Interviewer: A phenylalanine on a beta strand, flanked by helices, marks this site on a glutaredoxin domain-containing protein from Gammaproteobacteria.

The target sequence is: MSDITIYSRTPCGYCSLAKRLLKDRGLAFHEVDLTTQSNIERELVTRTGQRTVPQIFIGDRFIGGYTELALLIRDGRLTSMLAG

The starting nanobody is: QVQLVESGGGSVQAGGSLRLSCAASGTPVSHLNIGWFRQAPGKEREGVAALNTIRDEPYYADSVKGRFTVSLDNAKNTVYLQMNSLKPEDTALYYCAAADNFSGPPFDEDRYKYWGQGTQVTVSA

How do they meet?

Designer: All structures and binding effects here are computed, and none has been checked by experiment. Numbering runs sequentially along each chain, without an antibody scheme. That phenylalanine is the target's Phe62, which pairs backbone to backbone with Phe102 in the binder's CDR3 loop. CDR1 lies against the target's Ser80 and Met81, and CDR2 against its Ile63, Glu68 and Leu72.

Interviewer: What does p.Asn101Phe do in CDR3?

Designer: It ranks lower than the start. Asparagine rests against the target's Arg61 and Phe62, whereas phenylalanine keeps only Phe62. Binder Ser103 gains a hydrogen bond to target Gln50, but the binder's backbone loses bonds from His31 and Asp100 to Arg61, and from Ile54 to target Arg77.

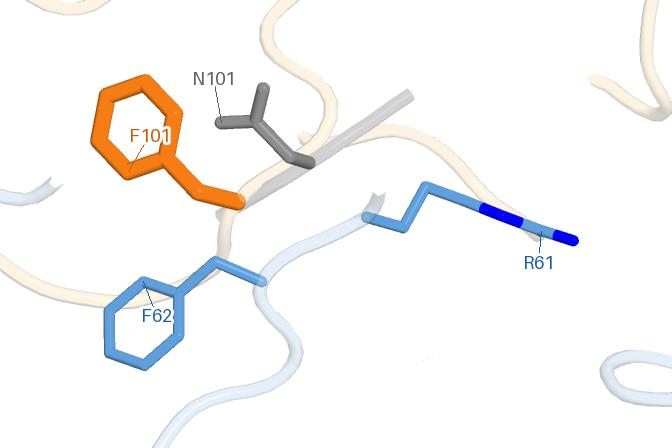
The change p.Asn101Phe, with the old side chain gray, the new one orange, and target Arg61 and Phe62 blue. These views use one predicted model apiece and draw its polar contacts as dashes; the discussion ignores those that don't recur across predictions.

Interviewer: And p.Asn101Tyr?

Designer: That is also expected to hurt. Tyrosine keeps both of asparagine's neighbors, yet the same bonds to target Arg61 disappear, as does binder Gly104's backbone bond with target Thr48. A ring here may be too bulky for the surrounding loops to stay seated.

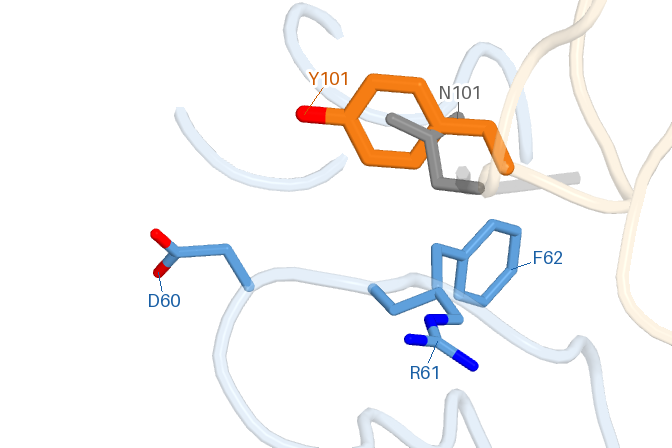
The change p.Asn101Tyr beside target Asp60, Arg61 and Phe62.

Interviewer: Next door, what about p.Phe102Asp?

Designer: By the model, it is far less likely to bind than the start, and has no reliable placement. Besides pairing with the strand, phenylalanine covers target Ile63. A short, charged side chain probably suits that hydrophobic surface poorly.

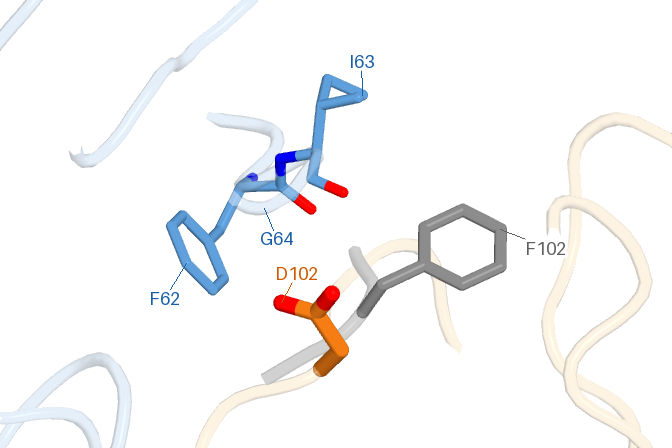
The change p.Phe102Asp, overlaid on the earlier pose, with target Phe62, Ile63 and Gly64.

Interviewer: How does p.Thr53Gln/p.Ile54Tyr/p.Asn101Gln fare?

Designer: It ranks far lower than the start, with no dependable pose. In CDR2, the backbones of Thr53 and Ile54 originally bond to target Arg77, while Ile54 nestles against target Ile63, Glu68 and Leu72. Tyrosine might crowd that patch, but the three changes cannot be separated.

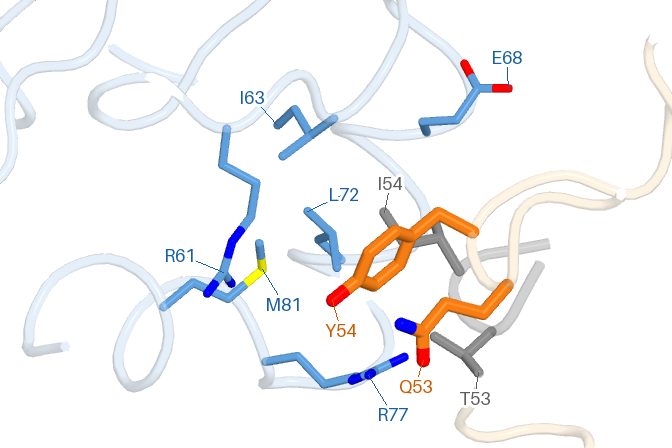
The changes p.Ile54Tyr and p.Thr53Gln near target Ile63, Glu68, Leu72 and Arg77.

Interviewer: Staying in CDR2, what of p.Arg55Phe?

Designer: It is expected to hurt badly, so the start remains the running best. Arginine lies along target Glu68 and forms a salt bridge with it. Phenylalanine cannot pair with that charge, which plausibly explains why the variant finds no convincing position.

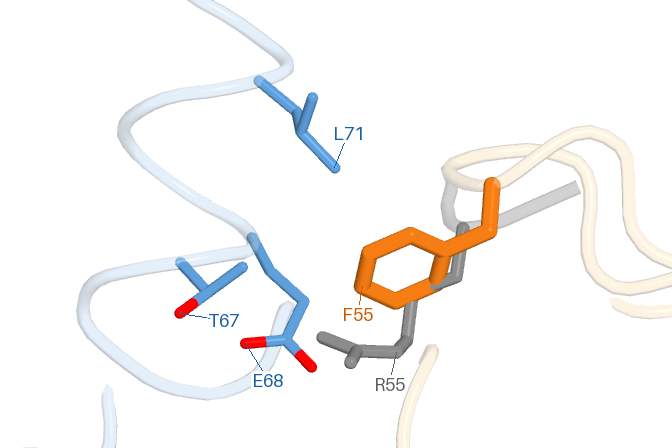
The change p.Arg55Phe with target Thr67, Glu68 and Leu71.

Interviewer: What happens with p.His31Leu in CDR1?

Designer: It ranks higher and becomes the running best. Histidine hydrogen-bonds to target Ser80 and leans on it and Met81. Leucine gives up that bond, keeps the backbone bond to target Arg61, and settles against target Arg77 and Met81. Methionine and the hydrocarbon stem of arginine seem to favor a nonpolar partner.

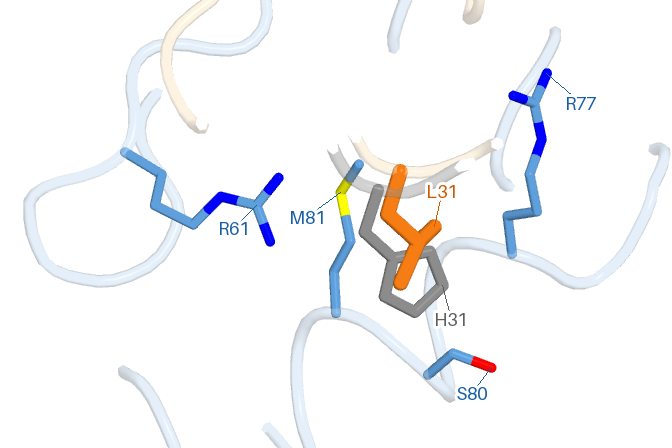
The change p.His31Leu among target Arg61, Arg77, Ser80 and Met81.

Interviewer: From there, what about p.Pro28Ser/p.Leu31Asp/p.Asn101Phe?

Designer: This variant ranks far lower. Binder position 28 makes no lasting contact either way, and Asp31 only grazes leucine's former partners. Phe101 trades target Arg61 for Arg47 and Thr48. New hydrogen bonds reach target Gln50 and Thr48, but the binder's backbone loses bonds to Arg61 and Arg77. Charge at 31 may compound the harm that Phe101 does alone.

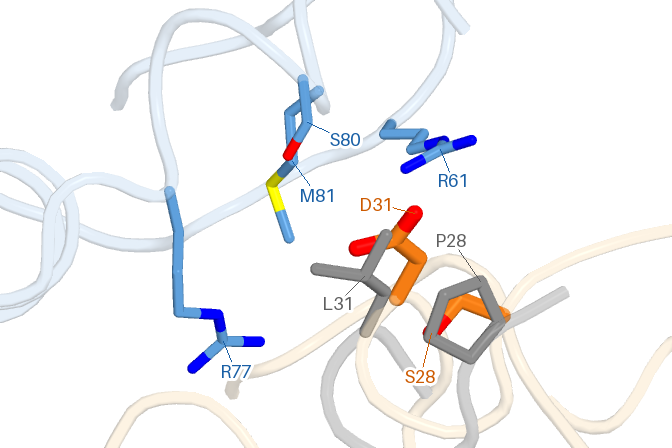
The changes p.Leu31Asp and p.Pro28Ser with target Arg61, Arg77, Ser80 and Met81.

Interviewer: And p.Leu31Tyr/p.Thr53Lys/p.Asn101Leu?

Designer: The model finds binding much less likely, and offers no trustworthy arrangement. Tyrosine may overfill leucine's place by target Met81, and lysine brings positive charge near target Arg77, but both explanations are guesses.

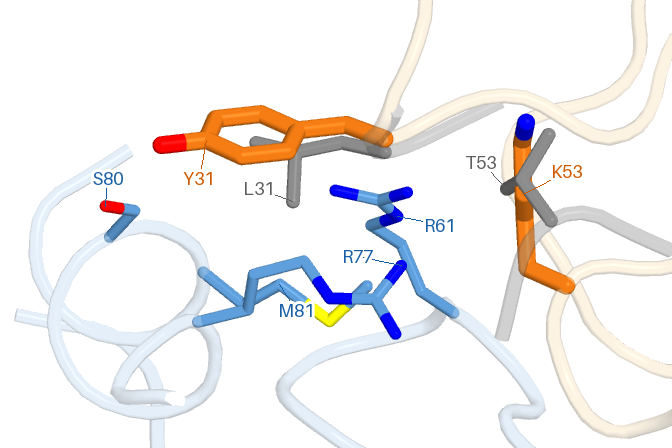
The changes p.Leu31Tyr and p.Thr53Lys, overlaid on the earlier pose, with target Arg61, Arg77, Ser80 and Met81.

Interviewer: How does p.Leu31Val compare?

Designer: It ranks lower, so leucine stays. Valine keeps the backbone bond to target Arg61 and touches the same Arg77 and Met81, so the contacts do not explain the drop. Perhaps the shorter side chain fits less snugly.

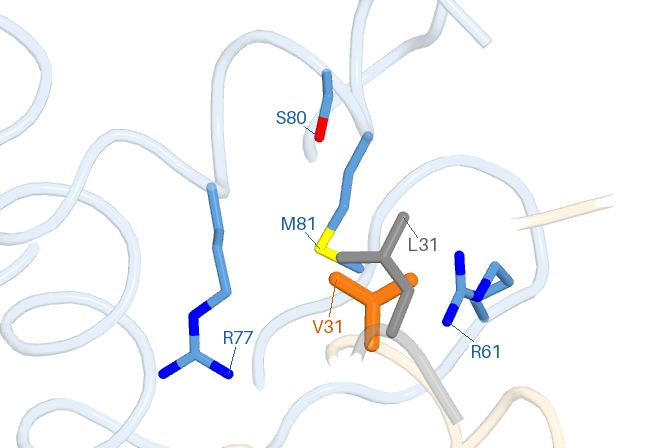
The change p.Leu31Val among target Arg61, Arg77, Ser80 and Met81.

Interviewer: Back in CDR3, what does p.Asn101Ser/p.Ser103Gly/p.Gly104Arg do?

Designer: It is expected to help, and all three changes carry forward. Ser101 exchanges asparagine's packing for a hydrogen bond to the backbone of target Phe62. Gly103 gives up most of serine's contact with target Thr48 and Phe62. Where Gly104 only brushes Thr48, Arg104 bonds to the backbone of both Thr48 and target Thr46. The added bonds may outweigh the lost packing, though no single change can take the credit.

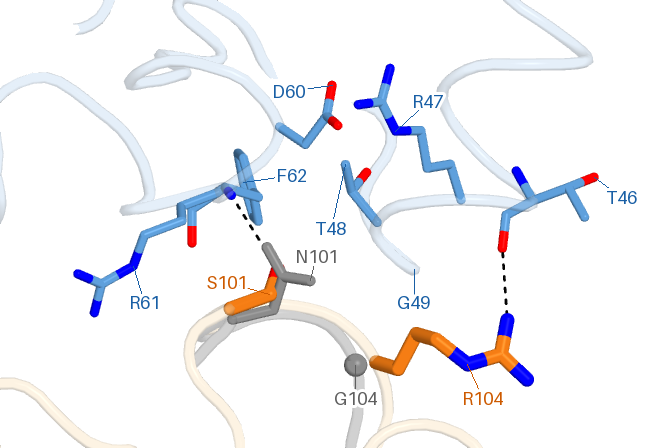
The changes p.Asn101Ser and p.Gly104Arg near target Thr46, Thr48, Arg61 and Phe62.

Interviewer: What about p.Leu31His/p.Ser101Asn/p.Asp108Ser?

Designer: That ranks lower than the running best. His31 regains its bond to target Ser80, but it and binder Asp100 lose their backbone bonds to target Arg61. Asn101 touches target Phe62 without serine's hydrogen bond, and binder position 108 stays off the interface. The two reversions are the likelier cause.

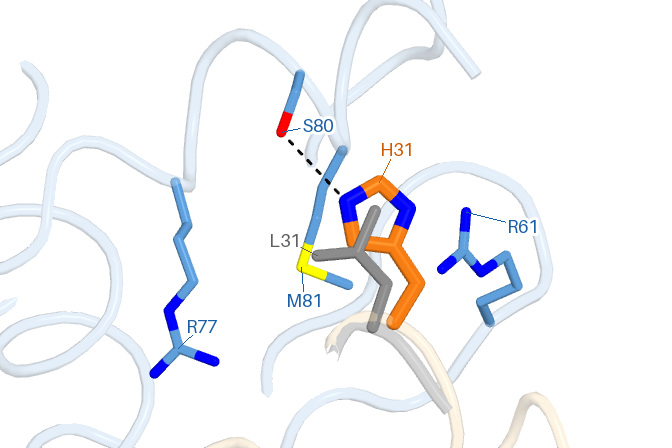
The change p.Leu31His beside target Arg61, Arg77, Ser80 and Met81.

Interviewer: And p.Asp100Glu/p.Ser101Phe/p.Phe102Glu?

Designer: It is expected to hurt greatly, and no credible pose emerges. The original stretch holds target Arg61, Phe62 and Ile63. A ring at 101 and an acid at 102 each echo an unfavorable single change, though their shares here are unknown.

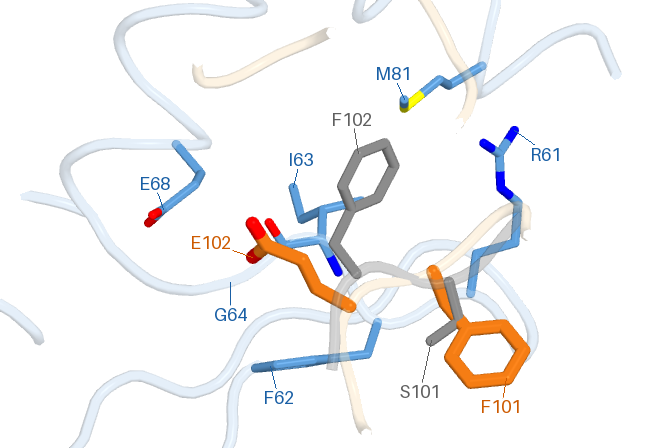
The changes p.Ser101Phe and p.Phe102Glu, overlaid on the earlier pose, with target Arg61, Phe62, Ile63 and Met81.

Interviewer: How does p.Ile34Met/p.Pro105Arg/p.Glu109Ala fare?

Designer: By the model it is more likely to bind, and it becomes the running best. Proline has no lasting contact, whereas Arg105 hydrogen-bonds to the backbone of target Thr46. Binder Ser101 and Phe102 gain packing against target Phe62 and Met81 respectively, and binder Arg104 bonds to target Gln50. Positions 34 in CDR1 and 109 in CDR3 remain off the interface, but could contribute by shaping the loops.

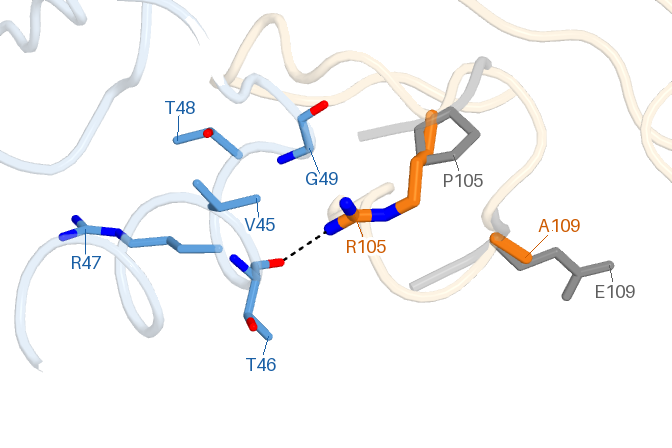
The changes p.Pro105Arg and p.Glu109Ala with target Val45 through Gly49.

Interviewer: What does p.Gly103Ser do?

Designer: It ranks higher, so the original serine is carried forward. Like glycine, it only skims target Thr48 and Phe62. Elsewhere, binder Ser101 gains a bond to the backbone of target Asp60, while binder Arg111 loses one to target Thr46. The benefit may be indirect, since serine makes a loop less flexible than glycine does.

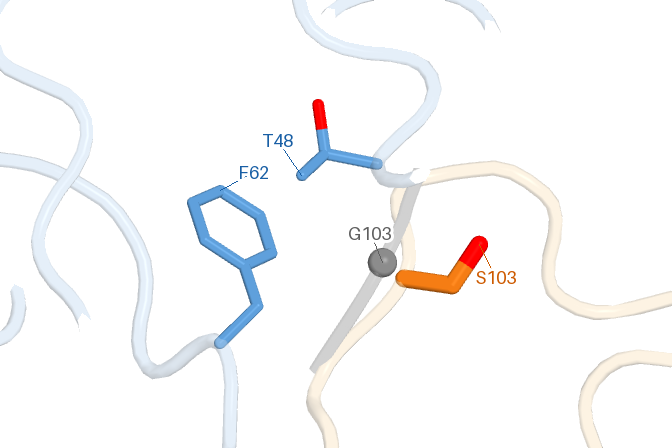
The change p.Gly103Ser beside target Thr48 and Phe62.

Interviewer: Further along CDR3, what of p.Arg111Phe?

Designer: That is expected to hurt, and arginine stays. Arginine makes glancing contact with target Arg47, and phenylalanine with Thr46 and Arg47, which leaves the result unexplained.

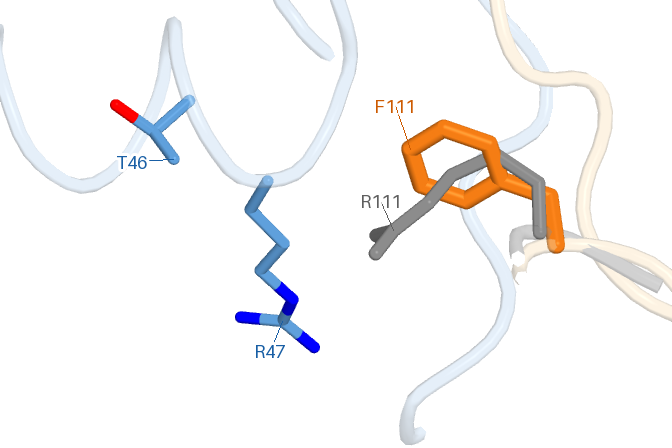
The change p.Arg111Phe near target Thr46 and Arg47.

Interviewer: And p.Leu31Gln/p.Ile54Gln/p.Arg111Thr?

Designer: It ranks far lower and cannot be placed reliably. In the running best, Leu31 covers target Arg77, Ser80 and Met81, while Ile54 sits among target Ile63, Glu68, Leu71, Leu72 and Met81. Polar glutamines probably suit this largely hydrophobic surface poorly, although the change at 111 may also matter.

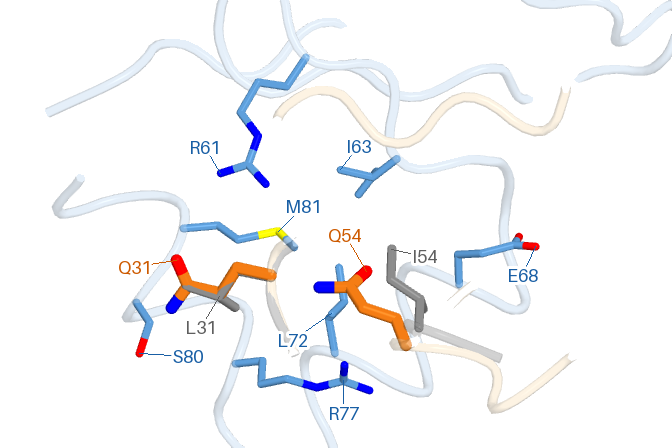
The changes p.Ile54Gln and p.Leu31Gln, overlaid on the earlier pose, with target Ile63, Leu72, Arg77 and Met81.

Interviewer: Which design is best overall?

Designer: The one carrying p.His31Leu/p.Ile34Met/p.Asn101Ser/p.Gly104Arg/p.Pro105Arg/p.Glu109Ala. It ranks far higher than the start, and its interface is predicted with confidence.

Its sequence is: QVQLVESGGGSVQAGGSLRLSCAASGTPVSLLNMGWFRQAPGKEREGVAALNTIRDEPYYADSVKGRFTVSLDNAKNTVYLQMNSLKPEDTALYYCAAADSFSRRPFDADRYKYWGQGTQVTVSA

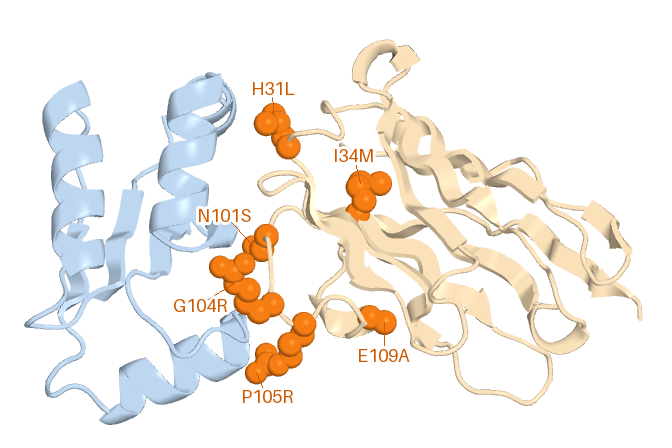
The whole final complex, with the target pale blue, the binder pale orange, and side chains that differ from the start as orange spheres.

Interviewer: So what does this target want from a binder?

Designer: The predictions favor nonpolar side chains over the target's Ile63, Leu72 and Met81, supplied by the binder's Leu31, Ile54 and Phe102. Around them, the binder's backbone bonds to target Arg61, Phe62 and Arg77. They also favor positive charge near target Glu68, which forms salt bridges with binder Arg55 and Arg104 in the final model. In CDR3, small serines fit at 101 and 103, and arginines at 104 and 105 reach the target's backbone around Thr46 and Thr48, though of these four only Ser103 is isolated as a gain.

The predictions argue against rings at 101, an acid at 102, valine at 31, and phenylalanine in place of Arg55 or Arg111. Combined changes also suggest keeping polar side chains away from 31 and 54.